Researcher: The target is an HPt domain-containing protein from Polynucleobacter cosmopolitanus: MQTKKLNLSATKNDDGLWDDDRVMSCCLLISKSSYQKIVVDFFEKNHRVDFLITALEDEKSSAILQECHALKGATSMIGLIGFNVLIESIEQSVNRNDFLNKKEMIENLKNILNRSKARFYKDNQSKE

The starting design is a 64-residue minibinder: QRYRRYEELFQRFFELLAERVSRARKNGTLTAEKLRRYREFFARIAAAESEEEYERAFRLLEQL

A model of the two together, with the target as the first chain:
Amino acid sequence: MQTKKLNLSATKNDDGLWDDDRVMSCCLLISKSSYQKIVVDFFEKNHRVDFLITALEDEKSSAILQECHALKGATSMIGLIGFNVLIESIEQSVNRNDFLNKKEMIENLKNILNRSKARFYKDNQSKE
Amino acid sequence: QRYRRYEELFQRFFELLAERVSRARKNGTLTAEKLRRYREFFARIAAAESEEEYERAFRLLEQL
């Protein structure tokens, strides 16, 4: 067992999906396995994104903003930065009462979630 | 279960801890002992059941 110098190189070309520094800090703070469980629970047991999509379809501004606020907290904590940026963009459109692109918002939301999930599971394939 | 009575306070505290870990790591001051102490602070907020316990944890963290 060598020195514990962590020899991690941050990836700079991951499309802005994950904040690698926050991910590493979380893993150091609460262990990799605990962090992974939190992220898996977010992707597999989270109903809040579904609630957001329904609220967007119904153009219910108050519900949309409530779900965005909750999602920003959770995603900021785990370093899901690409998703968080999209949530902020949705909040801005809703605050302008602009639903013209709601179908695009929903599609982008599903797309970035799927891409973030795929990257996460690819990076963490050995432990299940 | 995963229920958090004070979800927003927990998230804020957790982010502050993560920032402290990041800063110490980048400064080269993150030792195994310091990391153990940060994990102990995490355990404290994970067990907290009142706003006062969270507030005390915030004050103690500020001294680190």

Where do they meet?

Modeller: The binder's first two helices cover a hydrophobic patch of target Cys26, Leu28, Leu29, Ile30 and Met77, bordered by target Asp21, Arg22 and His69. All structures and binding effects here are computed predictions, not experimental measurements.

Researcher: With binder substitutions Glu8Gly and Phe42Trp, is binding tightened or loosened?

Modeller: Loosened, by the look of the prediction. Glu8 in helix 1 loses its hydrogen bond to target His69, while Trp42 in helix 2 reaches target Leu29 as well as Ile30. The lost bond may outweigh that packing.

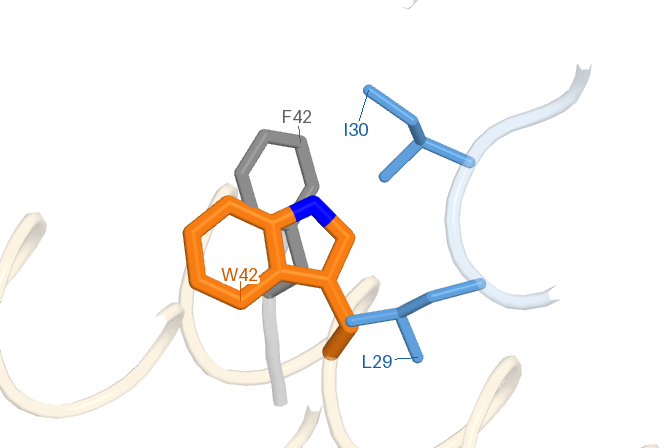
Phe42Trp beside target Leu29 and Ile30, with the old side chain gray, the new orange and target residues blue. Throughout, dashed lines are the polar contacts of just the one model drawn; the discussion ignores those that don't recur across predictions.

Researcher: What's the likely effect of Gln11Glu and Arg25Ser?

Modeller: A predicted loss in binding. In helix 1, Glu11 still rests against target Gly73 and Met77, but serine gives up the salt bridge to target Asp21 and packing against Met24, the likelier cost.

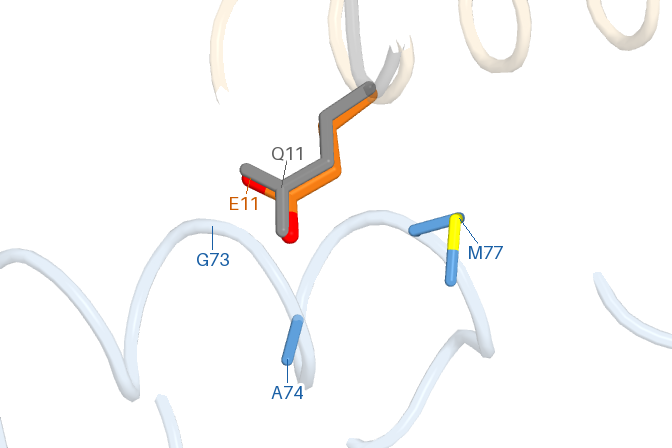
Gln11Glu beside target Gly73, Ala74 and Met77.

Researcher: Hypothetically, would Glu19Asp, Val21Ile and Phe42Tyr make binding worse or better?

Modeller: Better, as modelled, so this candidate becomes the parent sequence, the basis for further substitutions and comparisons. Asp19 forms a salt bridge with target Arg22, which glutamate only grazes. The larger Ile21 and Tyr42 both add contact with target Leu29. Any of them could contribute.

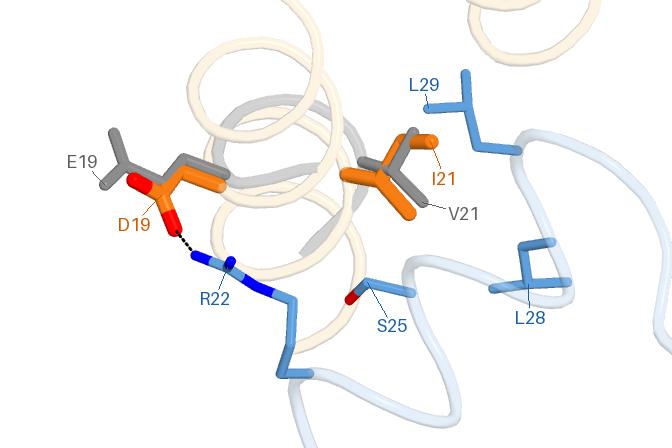
Val21Ile and Glu19Asp beside target Arg22, Ser25, Leu28 and Leu29.

Researcher: Should I expect Glu15Val and Arg39Val to boost binding?

Modeller: No, expect a steep decline, with no reliable placement of the binder. In the parent sequence, Glu15 hydrogen-bonds to target Ser76 and Met77, and Arg39 to target Leu28's backbone. Valine side chains cannot make those bonds, which may matter.

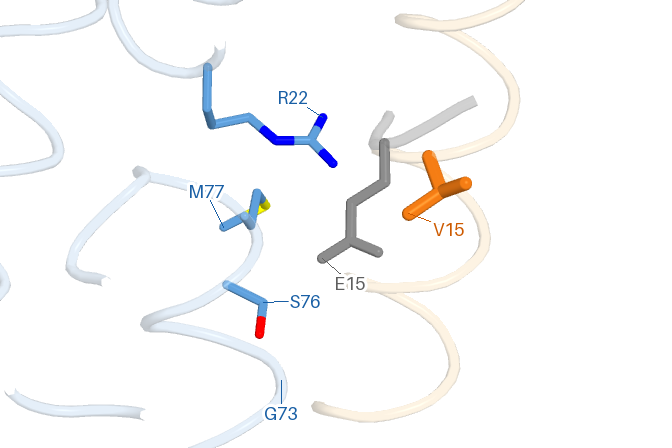
Glu15Val beside target Arg22, Ser76 and Met77.

Researcher: Do Arg4Gln and Phe14Ile tighten or loosen binding?

Modeller: Seemingly neither, in the prediction, so the parent sequence stays. Gln4 removes a positive charge near target Arg48, while Ile14 keeps target Leu29 and Met77 but loses Cys26 and Ile30. The effects may cancel.

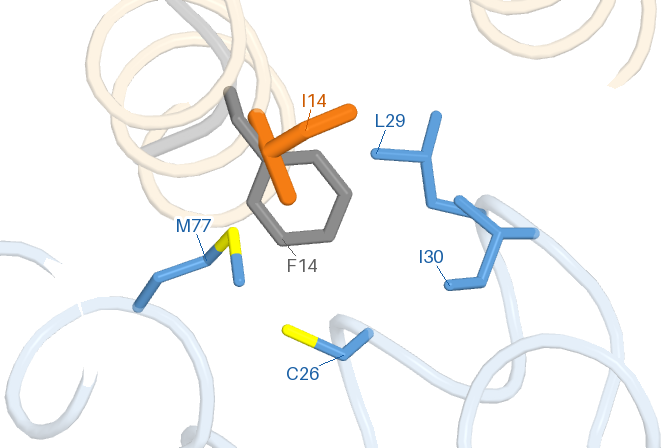
Phe14Ile beside target Cys26, Leu29, Ile30 and Met77.

Researcher: What are Tyr3Glu and Glu15Gly likely to do?

Modeller: A gain is predicted, and both carry forward. Loop position 3 has no stable target contact either way, and Gly15 surrenders the hydrogen bonds to target Ser76 and Met77. The contacts don't explain this gain, but those bonds appear dispensable.

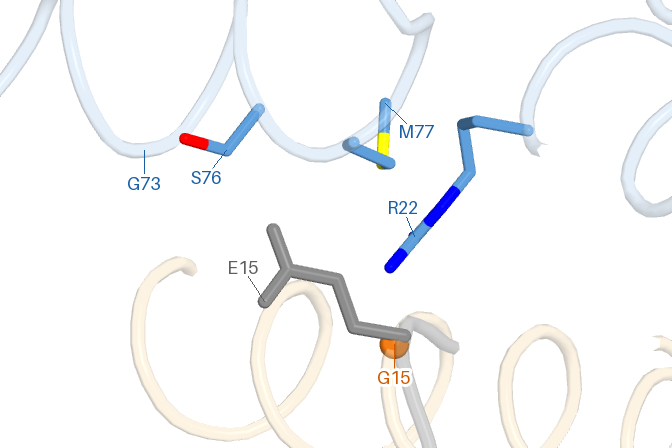
Glu15Gly beside target Arg22, Ser76 and Met77.

Researcher: Would Gln11Arg and Phe14Leu make this binder worse or better?

Modeller: Far worse, as modelled. Arg11 shifts from target Gly73 to Ala74, Leu14 loses target Cys26 and Ile30, and binder Phe10 leaves target Met77. Losing the ring may hurt, though the Ile14 candidate tolerates that, so Arg11 is also suspect.

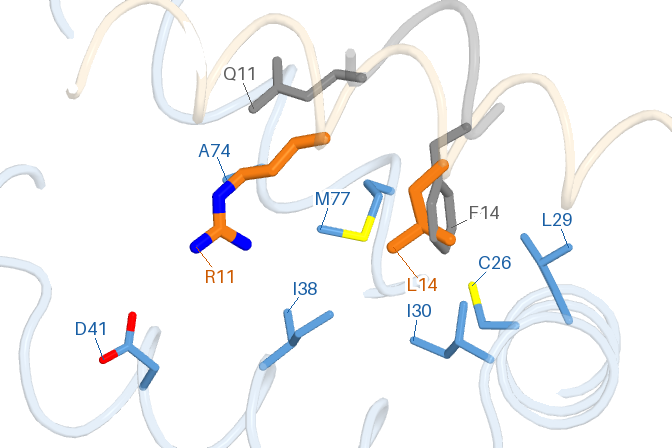
Phe14Leu and Gln11Arg beside target Cys26, Leu29, Ile30, Ala74 and Met77.

Researcher: Should I expect a boost from Arg37Gln and Ala43Leu?

Modeller: No, expect no real change, and neither is kept. These helix 2 positions make no lasting target contact before or after.

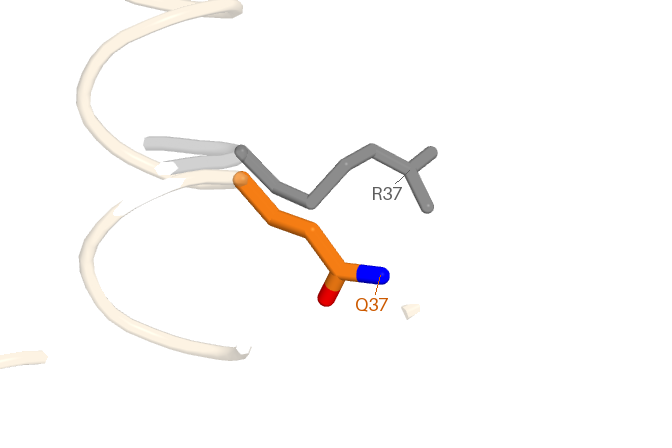
Arg37Gln, with no target residue near enough to draw.

Researcher: With Arg2Glu, Arg4Glu and Leu61Ala, is binding tightened or loosened?

Modeller: Loosened, the prediction suggests. Glu4 turns repulsion from target Arg48 into a salt bridge, while positions 2 and 61 stay off the interface. Shortening Leu61 might weaken helix 3's packing, or the loop's charge reversal might cost something.

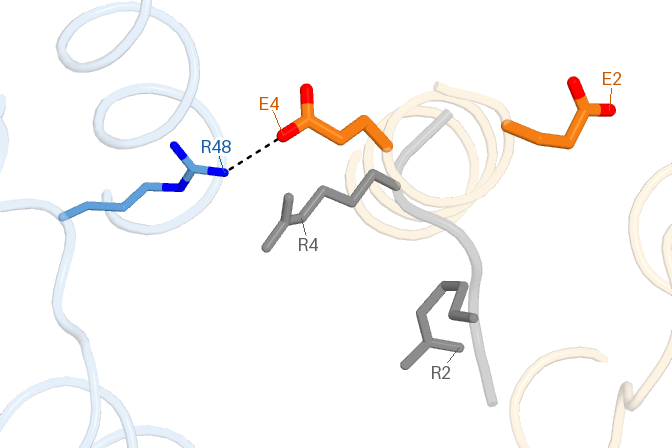
Arg4Glu and Arg2Glu with target Arg48.

Researcher: What's the likely effect of Ala18Lys, Leu35Ile and Arg39Lys?

Modeller: A large predicted loss, with no dependable bound arrangement. Ala18 lies against target Arg22, where lysine could bring crowding and repulsion. The other substitutions may disturb helix 2's hold on target Leu28 and Leu29.

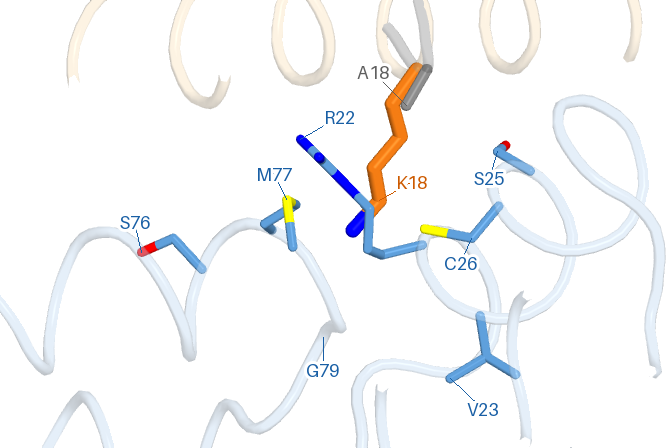
Ala18Lys, overlaid on the parent sequence's pose, near target Arg22, Ser25 and Met77.

Researcher: Hypothetically, is binding worse or better with Arg4Glu and Phe41Val?

Modeller: Better, by prediction, and both join the parent sequence. Glu4 again pairs with target Arg48, while position 41 makes no stable target contact. Charge matching plausibly helps, which would suggest that Glu4's earlier companions mask its benefit.

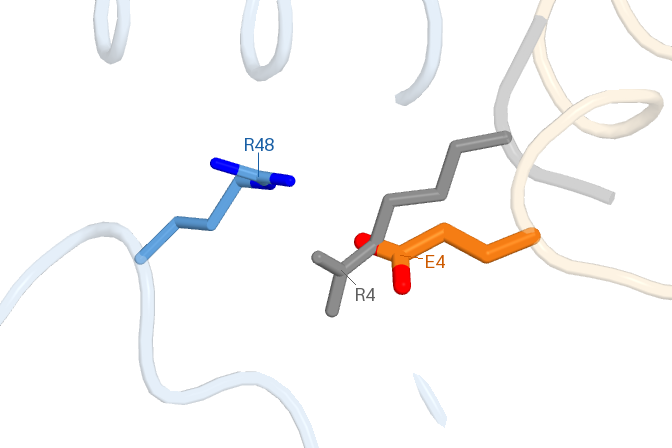
Arg4Glu beside target Arg48.

Researcher: Should Arg2Glu and Leu17Val boost binding?

Modeller: No, expect a decline. Position 2 remains off the interface, and Val17 still meets target Leu29. The shorter side chain may fit less snugly, but the contacts don't settle the cause.

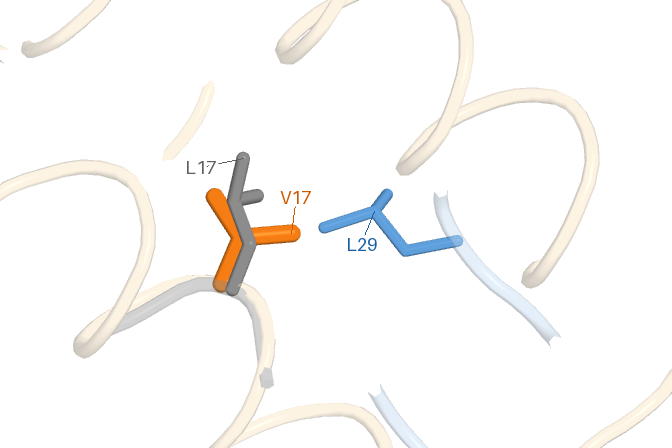
Leu17Val beside target Leu29, with the old binder overlaid on the new pose.

Researcher: Do Leu30Met and Leu35Met tighten or loosen binding?

Modeller: Seemingly neither, as computed, so they aren't kept. Loop position 30 loses only a glancing touch on target Leu28, and flexible, hydrophobic Met35 preserves the packing against that residue.

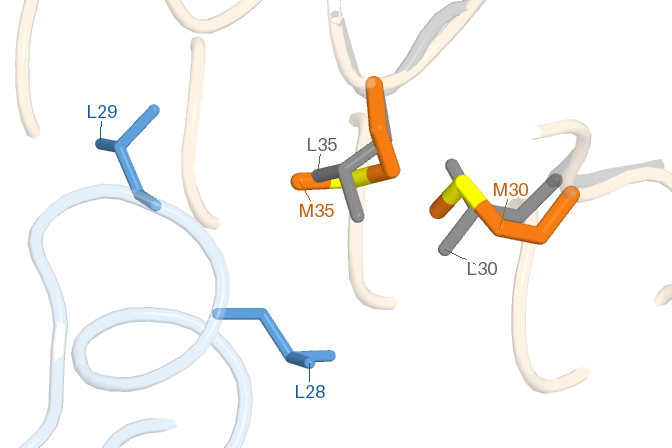
Leu35Met and Leu30Met beside target Leu28 and Leu29.

Researcher: What's likely with Gln11His and Leu30Pro?

Modeller: A large loss in predicted binding. His11 adds contact with target Ala74, but Pro30 leaves target Leu28, and binder Lys26 loses its salt bridge to target Asp21. Proline may distort the loop, or histidine may suit glutamine's spot poorly.

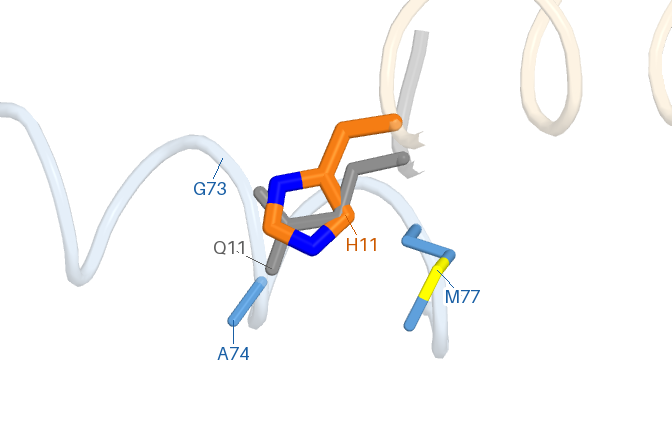
Gln11His beside target Gly73, Ala74 and Met77.

Researcher: Would Leu17Met and Leu35Phe make binding worse or better?

Modeller: Much worse, in the prediction. They still touch target Leu29 and Leu28 respectively, but binder Arg25 and Arg39 lose their packing and hydrogen bond with target Leu28. The bulky ring may displace them.

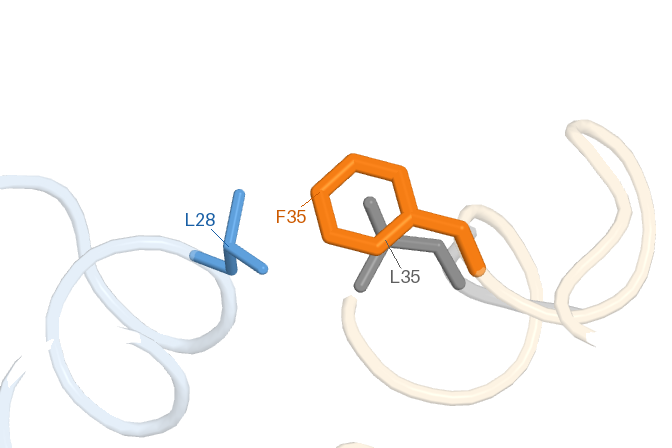
Leu35Phe beside target Leu28.

Researcher: Should I expect Gly15Asp, Ala18Gln and Leu30Met to boost binding?

Modeller: No, a decline is expected. Asp15 gains a salt bridge and Gln18 hydrogen bonds with target Arg22, yet Met30 leaves target Leu28 and binder Glu4 separates from target Arg48. The new bonds may not repay that, or the cost of burying polar groups.

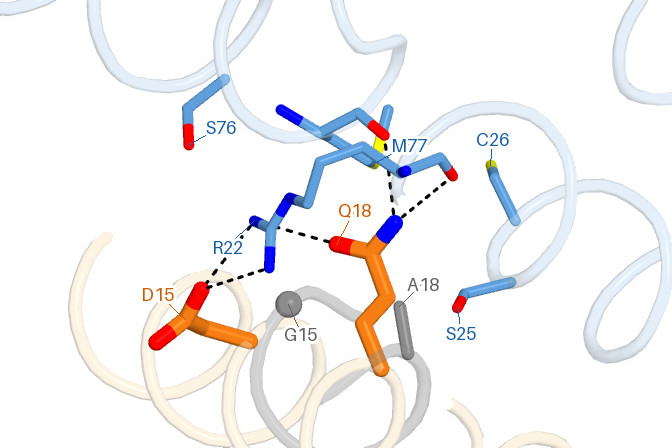
Ala18Gln and Gly15Asp beside target Arg22, Ser25 and Met77.

Researcher: With Phe14Trp, Arg39Phe and Tyr42Phe, is binding tightened or loosened?

Modeller: Greatly loosened, by prediction, and no trustworthy complex emerges. Trp14 may overfill the space between target Cys26, Leu29, Ile30 and Met77, while Phe39 cannot reproduce arginine's hydrogen bond to target Leu28. Phe42 restores the starting residue.

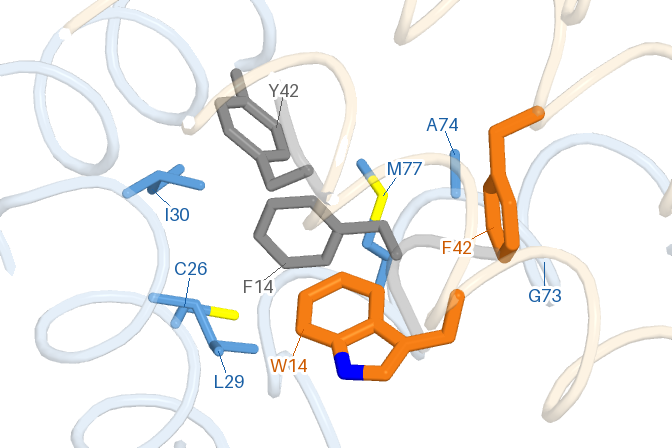
Phe14Trp and Tyr42Phe beside target Cys26, Leu29, Ile30 and Met77.

Researcher: Which candidate is best overall?

Modeller: This one, predicted to bind far better than the start: QREERYEELFQRFFGLLADRISRARKNGTLTAEKLRRYREVYARIAAAESEEEYERAFRLLEQL

It carries Tyr3Glu, Arg4Glu, Glu15Gly, Glu19Asp, Val21Ile, Phe41Val and Phe42Tyr.

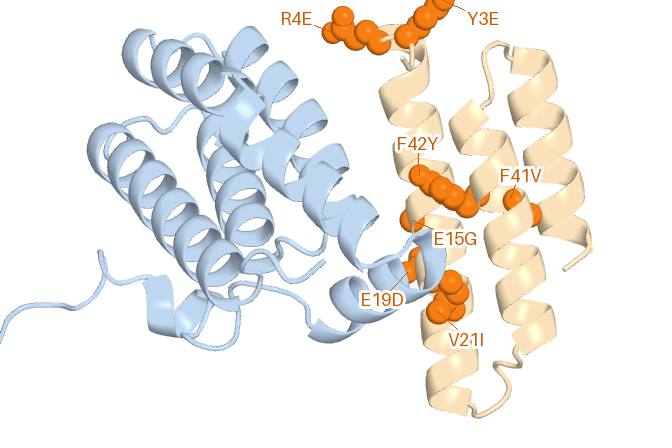
The final complex, with the target pale blue, the binder pale orange and substituted side chains as orange spheres.

Researcher: What does this target want from a binder?

Modeller: The predictions favor a closely fitted hydrophobic centre: aromatic Phe14 and Tyr42 over target Leu29 and Ile30, aliphatic Leu17, Ile21 and Leu35 around target Leu28 and Leu29, and Phe10 and Gln11 against target Met77.

Around it they favor complementary charges, with Glu4 facing target Arg48, Asp19 facing target Arg22, and Arg25 and Lys26 facing target Asp21. Glu8 hydrogen-bonds to target His69, and Arg39 to target Leu28's backbone.

Because substitutions come in groups, individual roles remain inferences. Still, the predictions favor keeping binder positions 15 and 18 small, and avoiding a ring at 35, proline at 30, and replacement of Gln11, Arg25 or Arg39.